A phenylalanine sits in a loop of this bacterial phosphopantetheine-binding protein, flanked by two aspartates and close to a helix lined with leucines and methionines. Together they offer a binder a greasy patch with an acidic rim. Our binder is a nanobody, and since every structure and outcome here is computed rather than measured, each effect on binding is a prediction.

The target sequence: MNDTPASSTLLAIKNIVARIKRKPELAHSLADTADLIDEVGLDSLEMLQFMLELEESLNILIDFDRLEFSSLRSIQQLAGLLDTMPRRMPATGAV

The starting nanobody: QVQLQESGGGLVQPGGSLRLSCAASGTGASLYAMGWYRQAPGKERELVASILGSSFTGYAESVEGRFTISRDNVKNTLYLQMNSLKPEDTAMYYCRDERSGSWGQGTQVTVSS

Here is the predicted structure of the unmutated complex.
């Protein structure tokens, strides 16, 4: 069985990158193996904004202590790692 | 509910320093994913520094090298050390718990000669 969640996660990553860099064409032109550090060139704040937007878009809680630098050098590797993160639980009766 | 209270703002001359504090309390307060934002008059609120987990920090280009975000988990307090302040840094500064979406009330920083 192929990893269908990784496929939708790939799309989410590309869409968020395109928005953060303000380059809409990146949503379509980025390779699945694109390097977010050297190829895309997210700076430190862009990277953190990217991670927060991923949590919201994918409804997950990222374990930032599990993120290795190497996973940022391939969108496909990052997507696979994100698919292992727990789903964000709604706040209990959130006001 | 996460509750946040900023302090440490004030009037300072260009080139001066300030240290902002953000005390966190309430259910779910962990300081795990936090940001400092600022809003100058007539401008939109912007993220200037962020800390995610134990090791990821990031800064807006306009403040990198001058501002340092840090966290004291014993005191449950987030800090923003601001050095080499410029008039352009004049703004209301807010901390935010990024996972709960809670904001502090803000603390004013005014850099004026």
């Amino acid at each position: 069985m192929n990893d269908t969640p990784a496929s939708s996660t790939l799309l989410a990553i590309k869409n968020i990158v395109a928005r953060i860099k303000r380059k809409p064409e990146l949503a379509h032109s980025l390779a699945d193996t694109a390097d977010l550090i050297d190829e895309v060139g997210l700076d430190s704040l862009e990277m953190l904004q990217f991670m927060l937007e991923l949590e919201e878009s994918l409804n997950i809680l990222i374990d930032f202590d599990r993120l290795e630098f190497s996973s940022l050098r391939s969108i496909q590797q990052l997507a696979g790692l994100l698919d292992t993160m727990p789903r964000r639980m709604p706040a209990t009766g959130a006001v | 509910q996460v509750q946040l209270q900023e302090s440490g703002g004030g009037l300072v001359q260009p080139g001066g320093s300030l240290r902002l504090s953000c005390a966190a309390s309430g259910t779910g307060a962990s300081l795990y994913a936090m940001g400092w934002y600022r809003q100058a008059p007539g401008k939109e609120r912007e993220l200037v520094a962020s800390i995610l987990g134990s090791s990821f920090t990031g800064y807006a280009e306009s403040v990198e090298g001058r501002f340092t975000i840090s966290r004291d988990n014993v005191k449950n307090t987030l800090y923003l050390q601001m050095n080499s302040l410029k008039p352009e840094d004049t703004a209301m500064y807010y901390c935010r718990d990024e996972r709960s979406g809670s904001w502090g009330q803000g603390t004013q920083v005014t850099v004026s000669s």

Numbering runs sequentially along each chain, with no antibody scheme. At the start, the nanobody's CDR2 loop covers the greasy patch, including that phenylalanine, the target's F64. CDR1 also touches F64, while CDR3 reaches the target's E55. Substitutions always refer to the binder, and each mutant is built on the working design, the best one so far.

Benchmarked against the starting design, L52V/G58R ranks far lower for predicted binding. Both positions are in CDR2. The binder's L52 normally lies against the target's L48, M51, L52 and F64, while G58 only skims the target's S44, L45 and L48. Valine shortens the reach and arginine brings bulk and charge, but the mutant has no reliable pose from which to judge either.

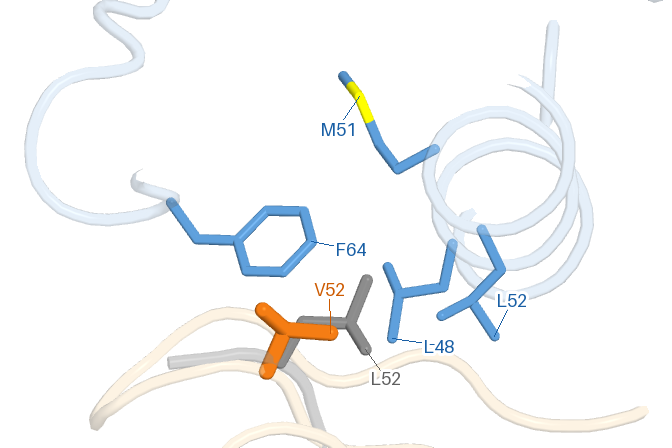
L52V laid onto the earlier pose, with the old side chain in gray, the new one in orange and the target's L48, M51, L52 and F64 in blue. Dashes in these pictures mark polar contacts in a single prediction; only those that persist from model to model count as bonds in the text.

If the binder acquires L52F/G58Q, the complex is expected to be less stable. Phenylalanine keeps only the target's L48 and F64, and glutamine settles against S44 and M47. The pose shifts, and the binder's Y32 trades its hydrogen bond to the F64 backbone for one to D65. The larger side chains may be pushing the loop out of place.

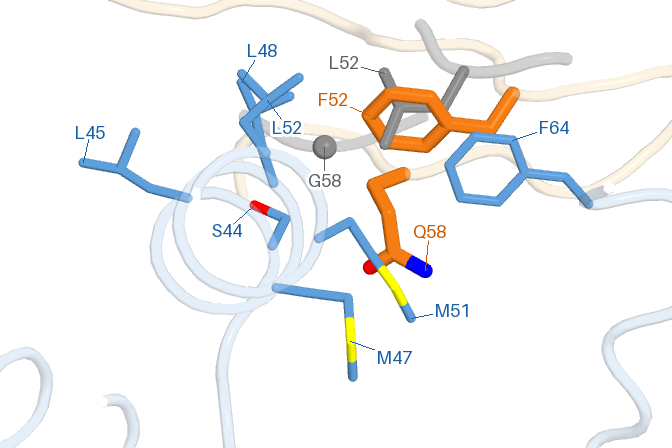
L52F/G58Q beside the target's S44, M47, L48 and F64.

For S50D/L52I, predicted affinity declines steeply. Aspartate inherits this CDR2 serine's place against the target's L48, a poor setting for a charge, and isoleucine misses the target's M51 and L52. The binder's S54 and Y59 also lose backbone hydrogen bonds to D65 and S44, suggesting that the disturbance spreads along the loop.

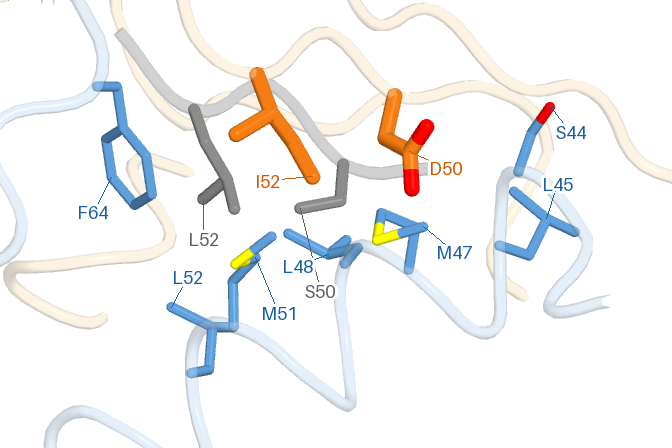
S50D/L52I with the target's L48, M51, L52 and F64.

What F56Y/Y59F does to modelled binding is improve it, so this becomes the working design. In CDR2, the ring at 56 stays against the target's L48 and F64, exchanges packing on L67 for M51, and now hydrogen bonds to the L67 backbone. Position 59 holds the target's S44 through its own backbone, which needs no hydroxyl. The new bond at 56 is a plausible cause, though the two substitutions arrive together.

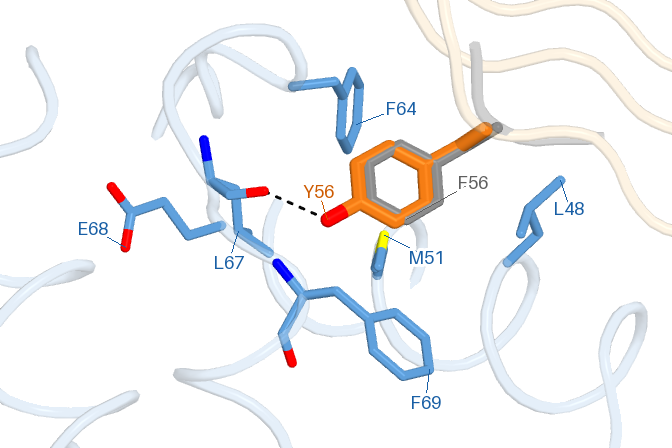
F56Y among the target's L48, M51, F64 and L67.

The next mutant is Y32N/F59Y, and the predicted outcome is a large decline. In CDR1, Y32 both rests on the target's F64 and hydrogen bonds to its backbone, whereas the shorter asparagine hardly reaches it. Position 59 also loses its bond to S44. Tyrosine made that bond in the starting design, so suspicion falls more on the missing ring at 32.

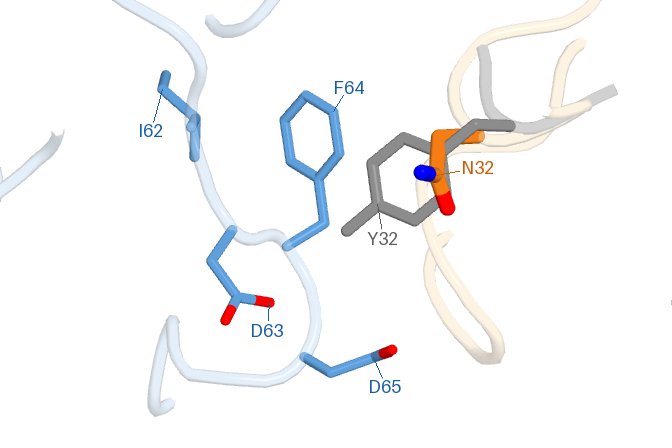
Y32N near the target's D63, F64 and D65.

Set against the working design, G58S/F59W ranks far lower for computed binding. Both new residues merely graze the target's S44, and the backbone bond from 59 is gone. The binder's Y56 also lifts off L48 and F64. This stretch may have little room for added bulk.

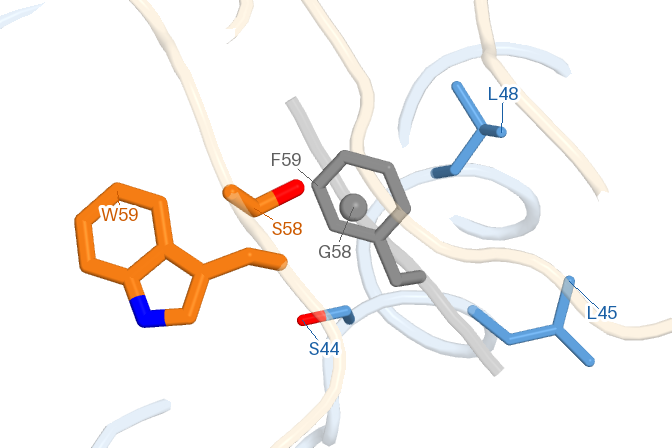
G58S/F59W facing the target's S44, L45 and L48.

With G53D/T57S, the complex should be much less stable, by prediction. These CDR2 residues make only glancing contacts beforehand, G53 with the target's F64 and D65, and T57 with S44 and L48. No dependable pose emerges, so repulsion between the new aspartate and D65 is only a guess.

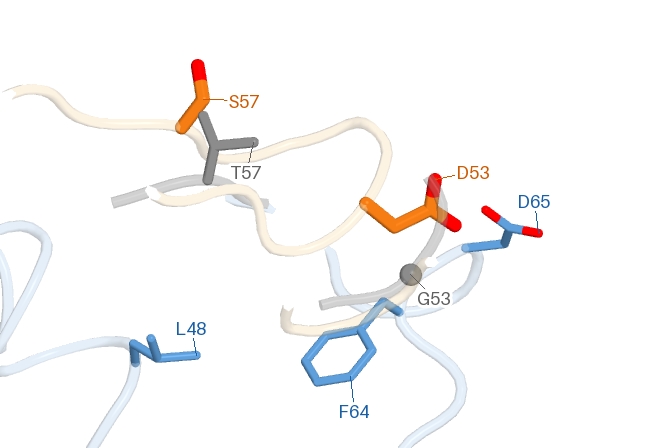
G53D/T57S with the target's L48, F64 and D65.

The affinity forecast for Y32N/R99Y is a sharp drop. In CDR3, R99 forms a salt bridge with the target's E55, lies along L61 and hydrogen bonds to the I62 backbone. Tyrosine still touches and hydrogen bonds to E55, but gives up the charge pairing and the other partners. Asparagine at 32 again loses hold of F64, so two anchors weaken at once.

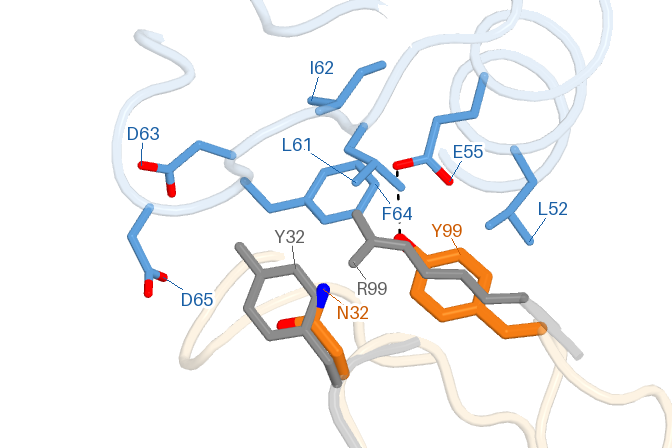
Y32N/R99Y around the target's E55, L61, I62 and F64.

The effect of A33L/T57I on predicted binding is a large reduction. Alanine in CDR1 scarcely meets the target's L52, while leucine packs against both it and F64. Position 57 stays marginal, near S44 and L48. The contacts look richer and do not explain the result.

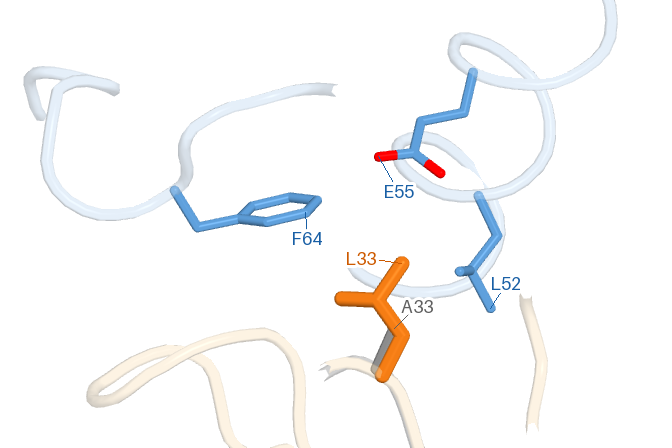
A33L beside the target's L52, E55 and F64.

Now the binder takes S50Y/Y56W, and the computed outcome is an improvement, giving a new working design. Serine at 50 touches only the target's L48; tyrosine also covers S44 and hydrogen bonds to its backbone. Tryptophan leaves L48 but spreads across M51, F64, L67, F69 and L72, with hydrogen bonds to the F64 and L67 backbones. The binder's framework L47 picks up the target's L48, while its L52 loses the target's L52. Large aromatics with a polar group seem to suit a greasy surface edged with exposed backbone.

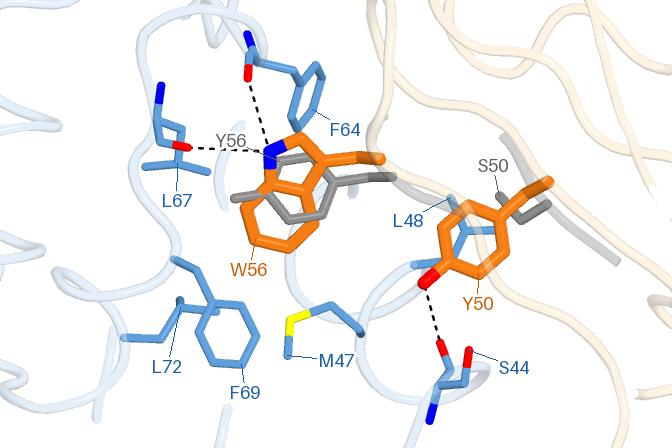
S50Y/Y56W with the target's S44, L48, F64, L67, F69 and L72.

Compared with this working design, Y50S/L52I ranks lower for predicted binding. Serine gives up the bond to the target's S44 and only brushes L45 and L48. Isoleucine swaps the target's M51 for its L52, and the binder's W56 also leaves M51, gaining M47 and L48. Poorer coverage of that methionine could be part of the cost.

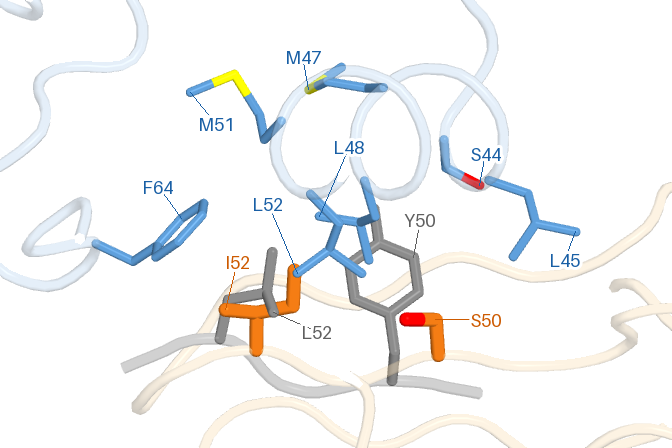
Y50S/L52I near the target's S44, L48, M51 and F64.

Given L52S/W56Y, the modelled complex is far less stable, and no pose can be trusted. Both substitutions shrink side chains that cover the target's M51 and F64. Tyrosine served at 56 in an earlier working design, so a small polar serine amid the hydrophobic patch is the likelier problem.

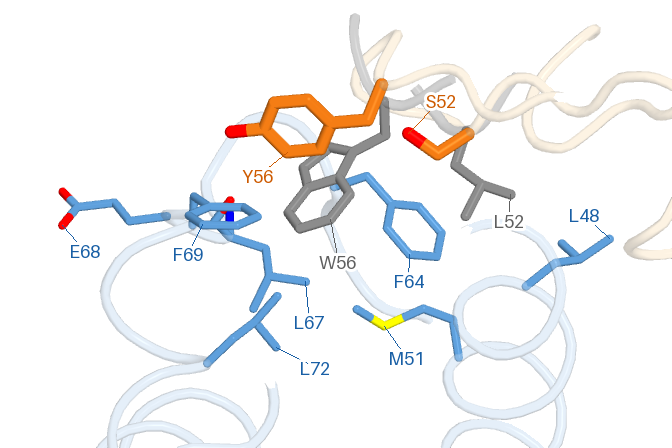
L52S/W56Y laid onto the earlier pose, with the target's L48, M51, F64 and L67.

For S54Y/R99L, expected affinity falls a long way. At 54 in CDR2, tyrosine keeps the backbone bond to the target's D65 but replaces serine's other hydrogen bond with packing. Leucine at 99 makes only faint contact with E55, L61 and R88. Losing both the salt bridge and the bond to I62 probably matters most.

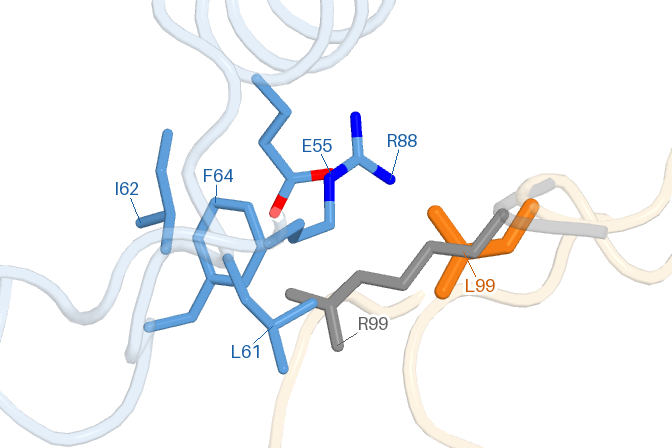
R99L near the target's E55, L61, I62 and R88.

What Y50F/L52G does to predicted binding is reduce it severely. Phenylalanine stays on the target's L48 but loses S44. Glycine, with no side chain, abandons L48 and M51 and barely reaches F64, likely leaving a hollow at the center of the interface.

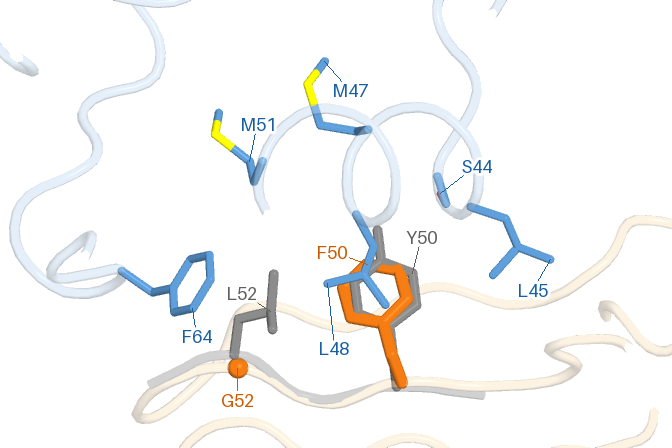
Y50F/L52G with the target's S44, L48, M51 and F64.

Another mutant carries Y50S/G53D, and the computed result is a major decline. Serine keeps only the target's L48, and the new aspartate sits close to the target's negatively charged D65. The binder's S54 loses its backbone bond to D65, and Y32 its bond to F64. Repulsion would fit both mutants containing G53D, as would a loop that needs glycine's flexibility.

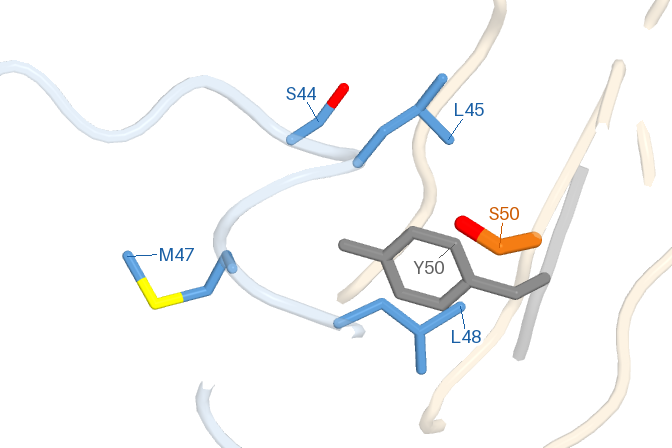
Y50S beside the target's S44, L45, M47 and L48.

Benchmarked against the working design, Y50S/F59Y ranks about equally for predicted binding and is not carried forward. Position 50 loses the target's S44, but 59 keeps its backbone bond there. The binder's W56 gains L48 and its L52 regains the target's L52, perhaps compensating. Tyrosine at 50 thus looks dispensable, which points toward the partner substitutions in the earlier Y50S mutants.

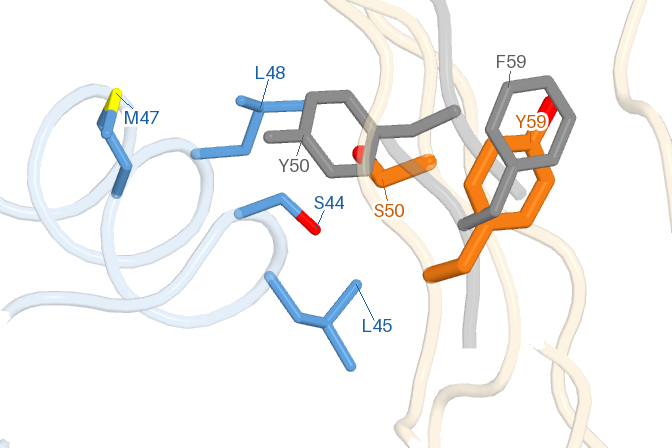
Y50S/F59Y facing the target's S44, L45, M47 and L48.

Should the binder acquire W56F/R99M, the complex is predicted to be much less stable. Phenylalanine packs against the target's M47, M51, L67 and L72, but loses F64, F69 and tryptophan's hydrogen bonds. Uncharged methionine only skims E55 and L61, and the binder's Y32 loses its bond to F64. Once more, a large decline accompanies the loss of arginine.

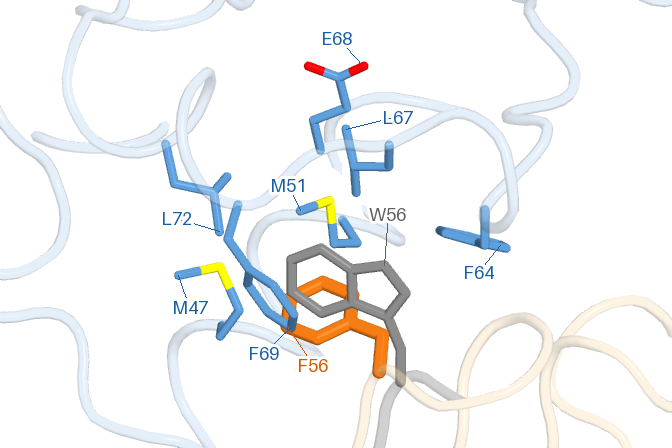
W56F among the target's M47, M51, F64, L67, F69 and L72.

For S54Y/W56F, predicted affinity is essentially unchanged, and the working design stays. Tyrosine retains just the backbone bond to the target's D65, and phenylalanine again sits on M47, M51, L67 and L72. Each substitution previously accompanied a replacement of R99, so their tolerance here suggests that losing arginine drove those declines.

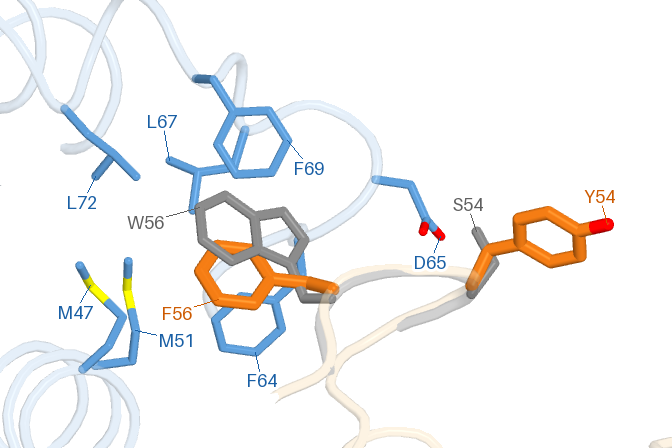
S54Y/W56F with the target's M47, M51, D65, L67 and L72.

The best design overall carries S50Y/F56W/Y59F. It has a confidently modelled interface and is predicted to bind far better than the start.

Its sequence: QVQLQESGGGLVQPGGSLRLSCAASGTGASLYAMGWYRQAPGKERELVAYILGSSWTGFAESVEGRFTISRDNVKNTLYLQMNSLKPEDTAMYYCRDERSGSWGQGTQVTVSS

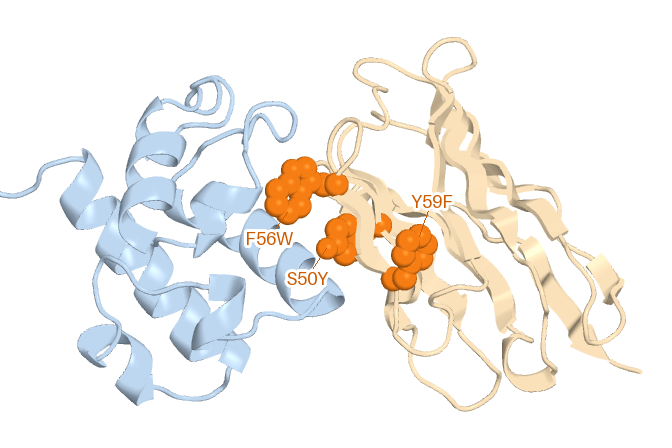
The final complex, with the target in pale blue, the binder in pale orange and the side chains that differ from the start as orange spheres.

The predictions favor a binder that covers the hydrophobic patch and secures its polar edges. They favor leucine at 52, against the target's L48, M51 and F64, and an aromatic at 56, where tryptophan reaches F69 and L72 and bonds to backbone, though phenylalanine can serve. At the edges, they favor tyrosine at 32 on the target's F64 and arginine at 99 paired with E55.

Positions 54 and 59 hold the target's D65 and S44 through their backbones, which allows some choice: serine or tyrosine at 54, phenylalanine or tyrosine at 59. Position 50 accommodates tyrosine or serine. Although every substitution was tried in a pair, the predictions argue against shrinking or reshaping the binder's L52, removing the charge at 99, replacing the glycines at 53 and 58, adding bulk at 33, and placing an acid beside the target's L48 or D65.